# A nanobody at the aromatic surface of a cyclophilin-like fold protein

A loop tryptophan was the landmark of this binding site, accompanied by tyrosines and glutamates on nearby strands. The target was a cyclophilin-like fold protein from Gammaproteobacteria, and the binder was a nanobody (VHH). All structures and binding effects described here were predicted by computation, not measured at the bench.

Target sequence: MYNIRITIGDRVVSACLEDSAATRDFMAQLPLNLDLEDYSATEKIAYLPHKLATDGAPSGINPEVGDVTYYAPWGNLALFYRDFGYSSGLVRLGRITGGLEHLGYRGSKLVKIERVPGN

Starting nanobody: QLQLQESGPGLVKPSETLSLTCTVSGGSRSNLWYAWGWIRQPPGKGLEWIGHISFGGVTDYNPSLENRVTISVDTSKNQFSLKLSSVTAADTAVYYCARFFMYDPQGSHRGQGTLVTVSS

Numbering runs sequentially along each chain and follows no antibody scheme. In the starting model, all three of the nanobody's complementarity-determining regions (CDRs) met the tryptophan, target Trp74: CDR1 through Ala35, CDR2 through Ser54 and Val58, and CDR3 through Met102. Each trial made one replacement in the current lead, the best design up to that point.

## Trial 1: Val58Leu

Predicted affinity was lower with Val58Leu in CDR2. The valine had rested against target Trp74 and Gly75, whereas the leucine variant could not be placed reliably. Leucine is longer and branches farther from the backbone, so it may have fitted less well against this loop. The starting design remained the current lead.

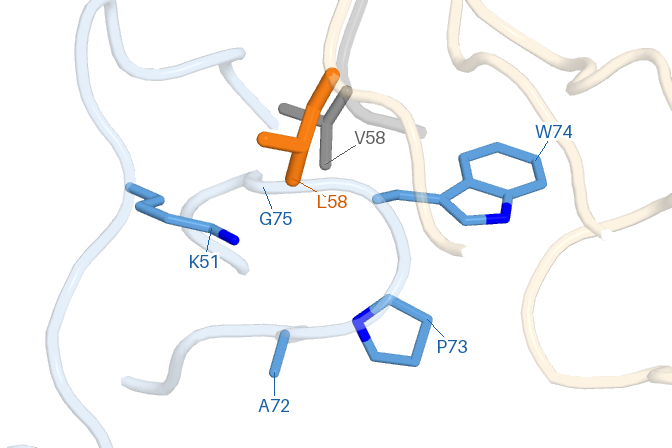
Val58Leu near target Pro73, Trp74 and Gly75, with the old side chain in gray, the new one in orange and target residues in blue. Each close-up shows one of several predicted models, with close polar atoms joined by dashes; the text counts only contacts that most of the models share.

## Trial 2: Asp60Tyr

Asp60Tyr, also in CDR2, was predicted to diminish binding greatly and was dropped. The aspartate had lain against target Pro73, but with tyrosine the modelled complex became uncertain. A large aromatic ring was perhaps too much to accommodate beside the rigid proline.

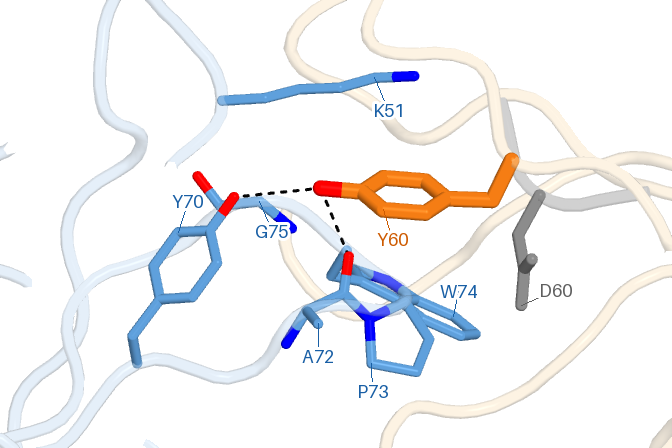
Asp60Tyr beside target Ala72, Pro73 and Trp74.

## Trial 3: Ser54Phe

The CDR2 replacement Ser54Phe was predicted to be strongly deleterious. Serine had both touched target Trp74 and formed a hydrogen bond to its backbone. No dependable binding geometry emerged for phenylalanine, which lacks the hydroxyl and probably needed more room than the position offered. Serine was retained.

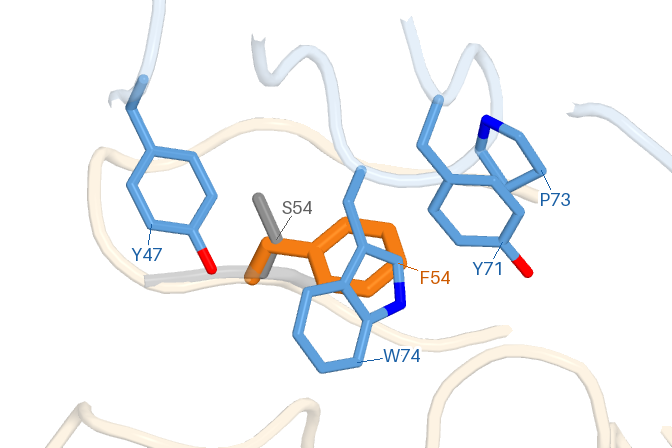
Ser54Phe laid onto the earlier design's pose, with target Tyr47, Tyr71, Pro73 and Trp74.

## Trial 4: Ser54Gly

With Ser54Gly, predicted affinity was far lower, and the current lead again stood. The variant's placement was unresolved, but glycine could hardly have crowded the target. The likelier cost was the loss of serine's hydrogen bond and contact with target Trp74, perhaps compounded by a more flexible CDR2.

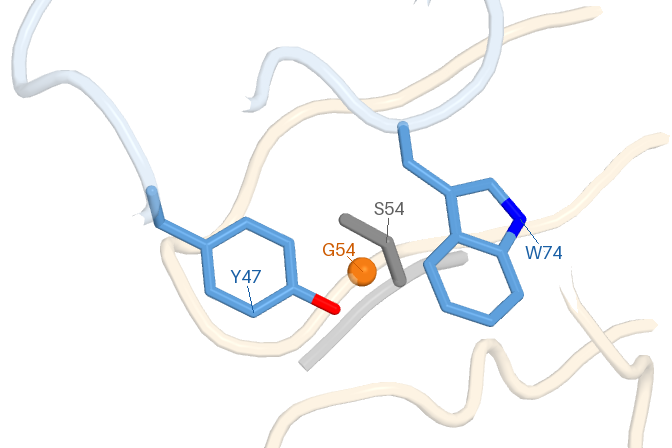
Ser54Gly with target Tyr47 and Trp74.

## Trial 5: Tyr103Met

Tyr103Met in CDR3 was predicted to diminish binding sharply and was not kept. The tyrosine had nestled among target Glu43, Tyr71, Phe84 and Ser87, with a hydrogen bond to Glu43 and a backbone hydrogen bond to Tyr71. The variant gave no trustworthy complex. Methionine offers neither a flat ring nor a hydroxyl, and either loss could have mattered.

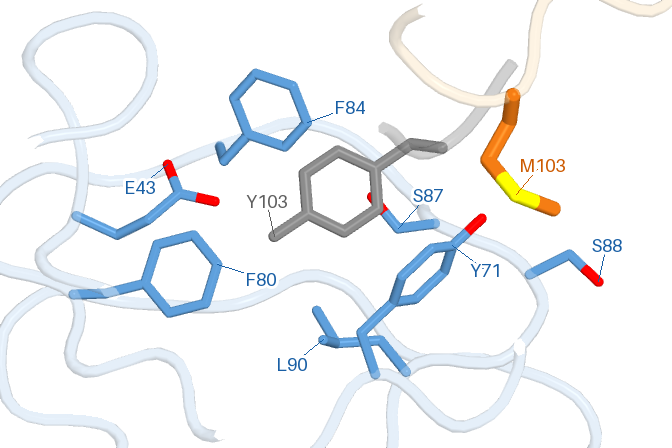
Tyr103Met superimposed on the earlier design's pose, among target Glu43, Tyr71, Phe84 and Ser87.

## Trial 6: Leu32Ser

Leu32Ser in CDR1 was predicted to boost binding. Leucine had engaged the target only through a backbone hydrogen bond to Tyr47. Serine preserved that bond and added one to target Glu37. The gain plausibly came from exchanging a hydrophobic side chain that had no partner on the target for a hydroxyl suited to the nearby carboxylate. This variant became the current lead.

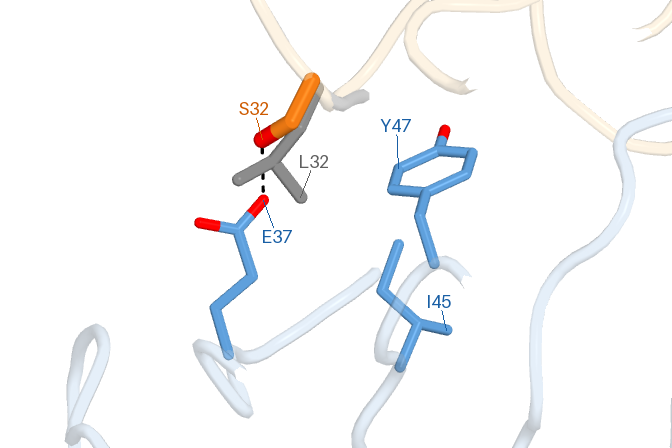
Leu32Ser with target Glu37, Ile45 and Tyr47.

## Trial 7: Met102Arg

Predicted affinity fell below that of the new lead with Met102Arg in CDR3. Methionine had fitted among target Tyr39, Ile45, Tyr71 and Trp74, with a backbone hydrogen bond to Tyr39. Arginine kept that bond and the aromatic contacts and formed a salt bridge with target Glu43, but lost touch with Ile45. The ion pair apparently did not repay the cost of bringing a charge into largely nonpolar surroundings, and methionine stayed.

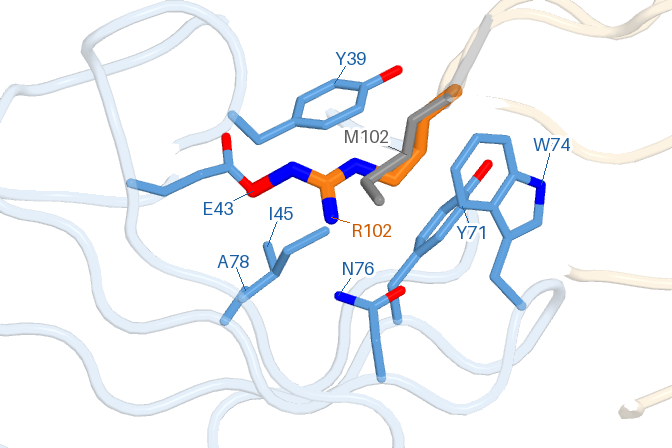
Met102Arg among target Tyr39, Glu43, Ile45, Tyr71 and Trp74.

## Trial 8: Ser54Met

Ser54Met was predicted to be highly deleterious and was set aside. How this variant would sit on the target was unclear. Methionine can bend more readily than phenylalanine, but flexibility seemed no substitute for a short side chain able to form a hydrogen bond with the backbone of target Trp74.

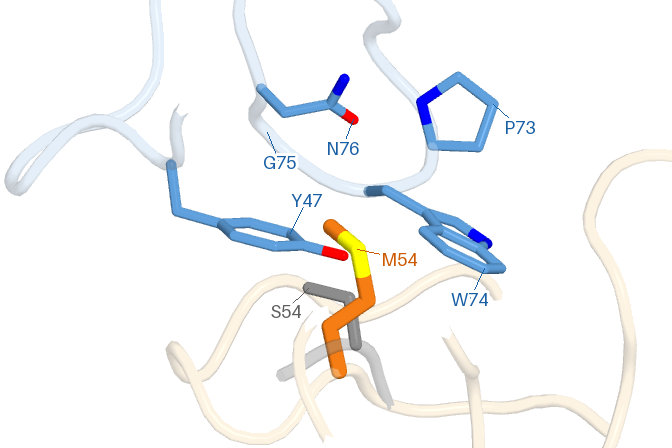
Ser54Met laid onto the earlier design's pose, near target Tyr47, Trp74 and Gly75.

## Trial 9: Ala35Thr

In CDR1, Ala35Thr gave a much lower predicted affinity. The alanine's methyl group had lain directly against target Trp74, and the threonine variant had no well-defined bound arrangement. Threonine adds a methyl and a hydroxyl close to the backbone, where even modest bulk may have prevented a close approach to the tryptophan. Alanine was kept.

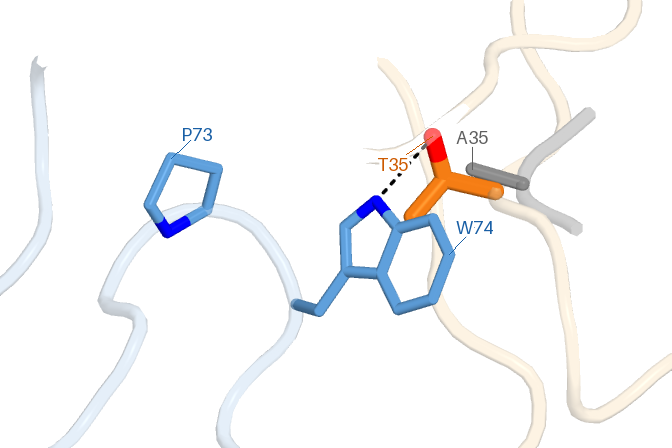
Ala35Thr beside target Pro73 and Trp74.

## Trial 10: Phe55His

The replacement Phe55His in CDR2 was predicted to diminish binding, leaving the current lead unchanged. Both rings leaned on target Tyr47, so the contacts alone did not explain the difference. Histidine is smaller and more polar, and presumably made a poorer hydrophobic partner for the tyrosine.

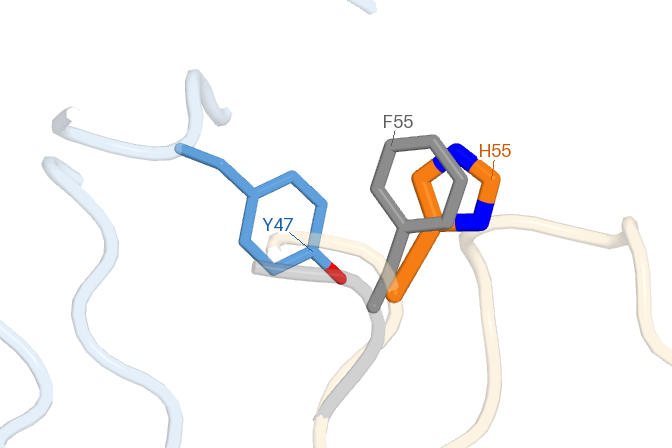
Phe55His beside target Tyr47.

## Trial 11: Met102Gly

Predicted affinity was far lower with Met102Gly, which was discarded. Glycine removed the entire side chain that had reached target Tyr39, Ile45, Tyr71 and Trp74, and the complex could no longer be modelled with confidence. A backbone hydrogen bond to Tyr39 remained chemically possible, which suggested that filling the hydrophobic space was an important part of methionine's role.

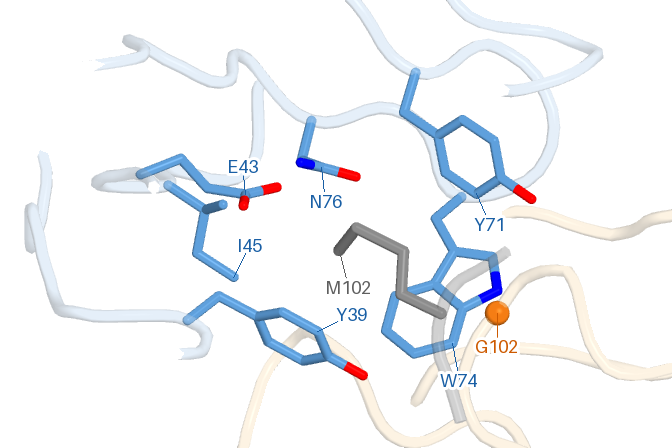
Met102Gly superimposed on the earlier design's pose, with target Tyr39, Ile45, Tyr71 and Trp74.

## Trial 12: Tyr34Leu

Tyr34Leu in CDR1 was predicted to be severely deleterious. The tyrosine had only grazed target Trp74, yet without it the nanobody's position became uncertain. So slight a contact did not account for the result. The ring may instead have supported the shape of the nanobody's own binding loops, and it was retained.

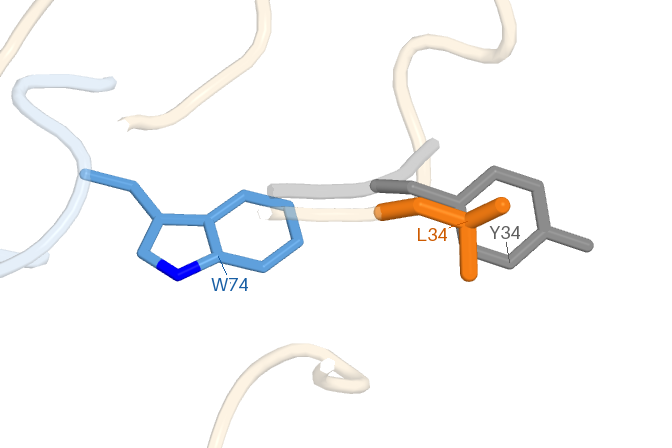
Tyr34Leu near target Trp74.

## Trial 13: Ser54Ile

Ser54Ile was predicted to diminish binding greatly and was not adopted. The branched hydrocarbon could not reproduce serine's hydrogen bond to the backbone of target Trp74, and no convincing complex was obtained. Phenylalanine, glycine, methionine and isoleucine differ widely in shape, so the missing hydroxyl was the simplest explanation common to them all.

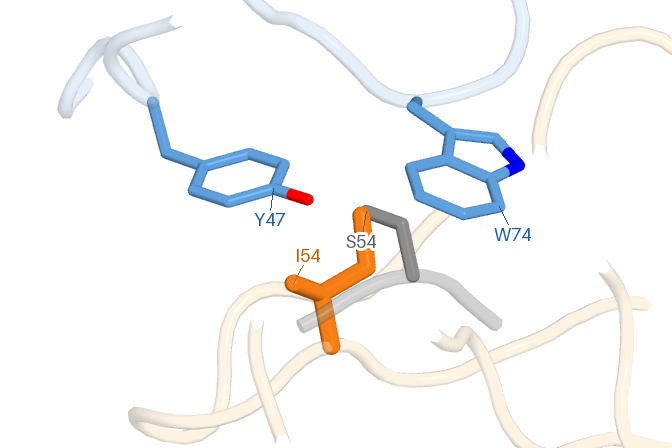
Ser54Ile with target Tyr47 and Trp74.

## Trial 14: Asp60Leu

Asp60Leu lowered predicted affinity, so aspartate stayed. Leucine maintained the contact with target Pro73, leaving no lost interaction to explain the decline. It was less damaging than tyrosine had been in the starting design, consistent with a position that preferred a small polar residue and tolerated bulk poorly.

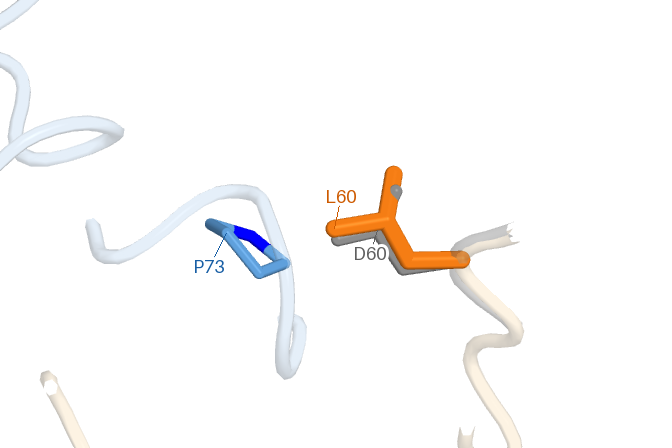
Asp60Leu beside target Pro73.

## Trial 15: Phe55Asn

A much lower predicted affinity followed Phe55Asn, and the replacement was rejected. It removed the ring that had met target Tyr47 and left the binding mode in doubt. The order of phenylalanine, then histidine, then asparagine suggested that the target tyrosine was best matched by a broad, nonpolar aromatic surface.

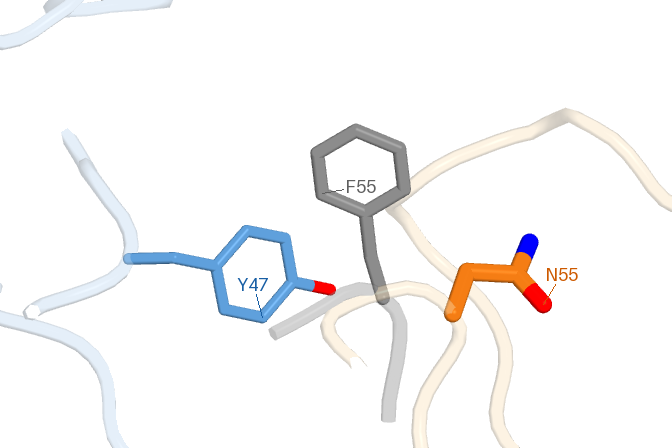
Phe55Asn beside target Tyr47.

## Trial 16: Trp33Leu

Trp33Leu in CDR1 was predicted to be beneficial. In the current lead, the tryptophan had rested on target Tyr39 and made a backbone hydrogen bond to it, although its initial bond to target Glu37 was no longer seen. Leucine lay against both Glu37 and Tyr39 without a hydrogen bond. The smaller side chain may have fitted this strand well enough to outweigh the lost bond. Leu33 was carried forward with Ser32.

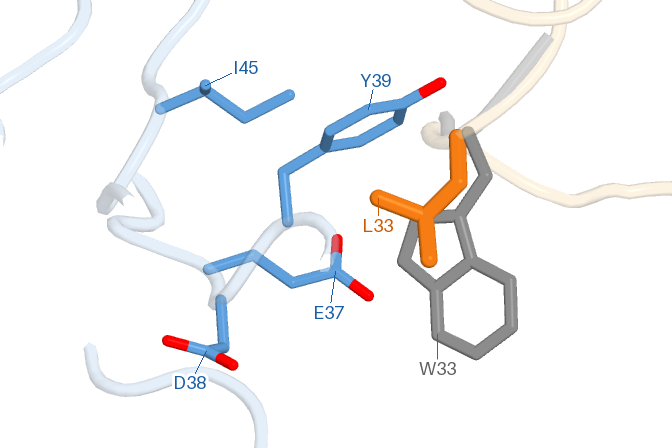
Trp33Leu with target Glu37, Asp38, Tyr39 and Ile45.

## Trial 17: Pro105Leu

Predicted affinity was higher with Pro105Leu in CDR3. Neither residue made a persistent contact with the target, so the interface offered no direct explanation. Proline restricts the backbone, and its removal may have let the loop bearing nanobody Met102 and Tyr103 settle more favorably. Leu105 joined Ser32 and Leu33 in the current lead.

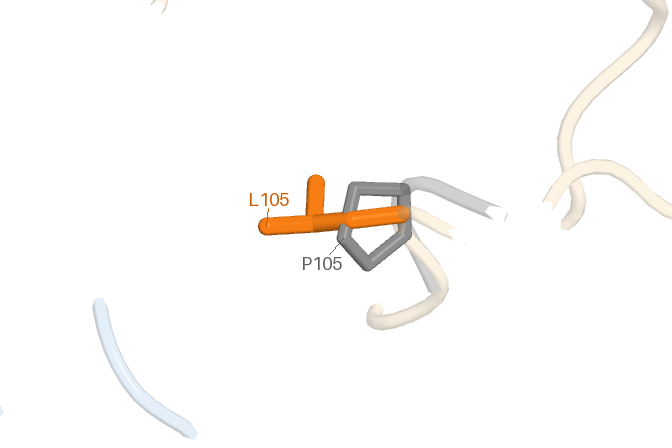
Pro105Leu, with no target residue near enough to be drawn.

## Trial 18: Val58Tyr

Val58Tyr was predicted to be strongly deleterious and was not carried forward. In the current lead, valine touched target Lys51, Trp74 and Gly75. Tyrosine still reached Lys51 and Trp74, but met Pro73 in place of Gly75. Together with the earlier leucine result, this suggested that a compact side chain followed the contour of the target loop better than a longer one.

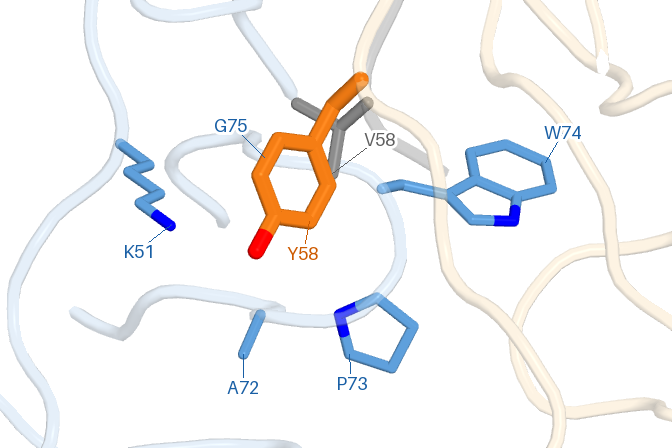
Val58Tyr among target Lys51, Pro73, Trp74 and Gly75.

## Trial 19: Met102Arg

Made again in a lead that now carried Leu33 and Leu105, Met102Arg was predicted to diminish binding greatly. Arginine once more kept the backbone hydrogen bond and aromatic contacts, lost target Ile45 and formed a salt bridge with target Glu43. This time it also pressed against Glu43, and nanobody Tyr103 lost its hydrogen bond to that glutamate. Competition between neighbors for one carboxylate may explain the larger penalty. Methionine was retained.

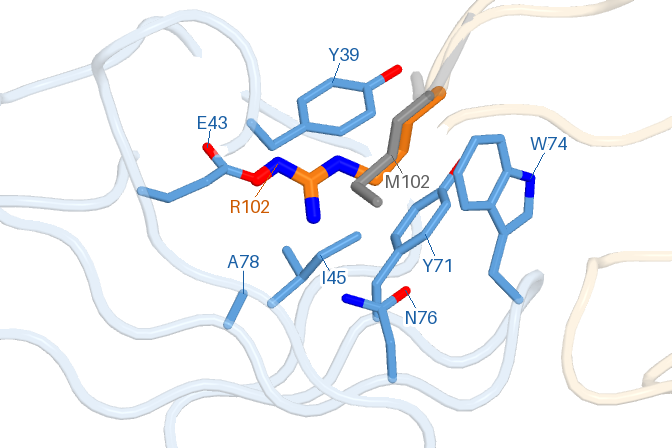
Met102Arg with target Tyr39, Glu43, Ile45, Tyr71 and Trp74.

## The resulting design: Leu32Ser, Trp33Leu and Pro105Leu

The best design of the series combined Leu32Ser, Trp33Leu and Pro105Leu. Its predicted affinity was far higher than that of the starting nanobody, and its interface was modelled with confidence.

Final nanobody: QLQLQESGPGLVKPSETLSLTCTVSGGSRSNSLYAWGWIRQPPGKGLEWIGHISFGGVTDYNPSLENRVTISVDTSKNQFSLKLSSVTAADTAVYYCARFFMYDLQGSHRGQGTLVTVSS

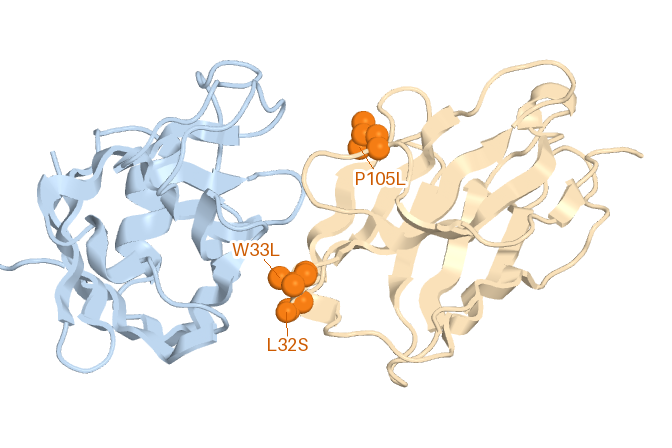
The whole final complex, with the target in pale blue, the nanobody in pale orange and the side chains that differ from the start as orange spheres.

## What the target asked of a binder

Around the target loop from Pro73 to Gly75, the predictions favored compact nanobody side chains: alanine at 35, valine at 58, aspartate at 60 and, at 54, a serine able to bond to the backbone of target Trp74. The target's tyrosines were better served by larger partners. These were nanobody Phe55 against target Tyr47, an uncharged Met102 reaching target Ile45 among the aromatic rings, and Tyr103, which lay against target Tyr71 and Phe84 while bonding to Glu43.

Along the strand bearing target Glu37 and Tyr39, the models preferred a small hydrogen-bond donor at nanobody position 32 and leucine over tryptophan at 33. They also favored tyrosine at 34 and leucine over proline at 105, possibly through loop shape, since these positions had little or no contact with the target.

The changes to avoid, on these predictions, were adding bulk beside the tryptophan loop, removing the hydroxyl at nanobody position 54, giving up the aromatic rings at 34, 55 or 103, and emptying position 102 or placing arginine there. Even with a new salt bridge, arginine was predicted to bind less well than the methionine whose nonpolar side chain already suited that space.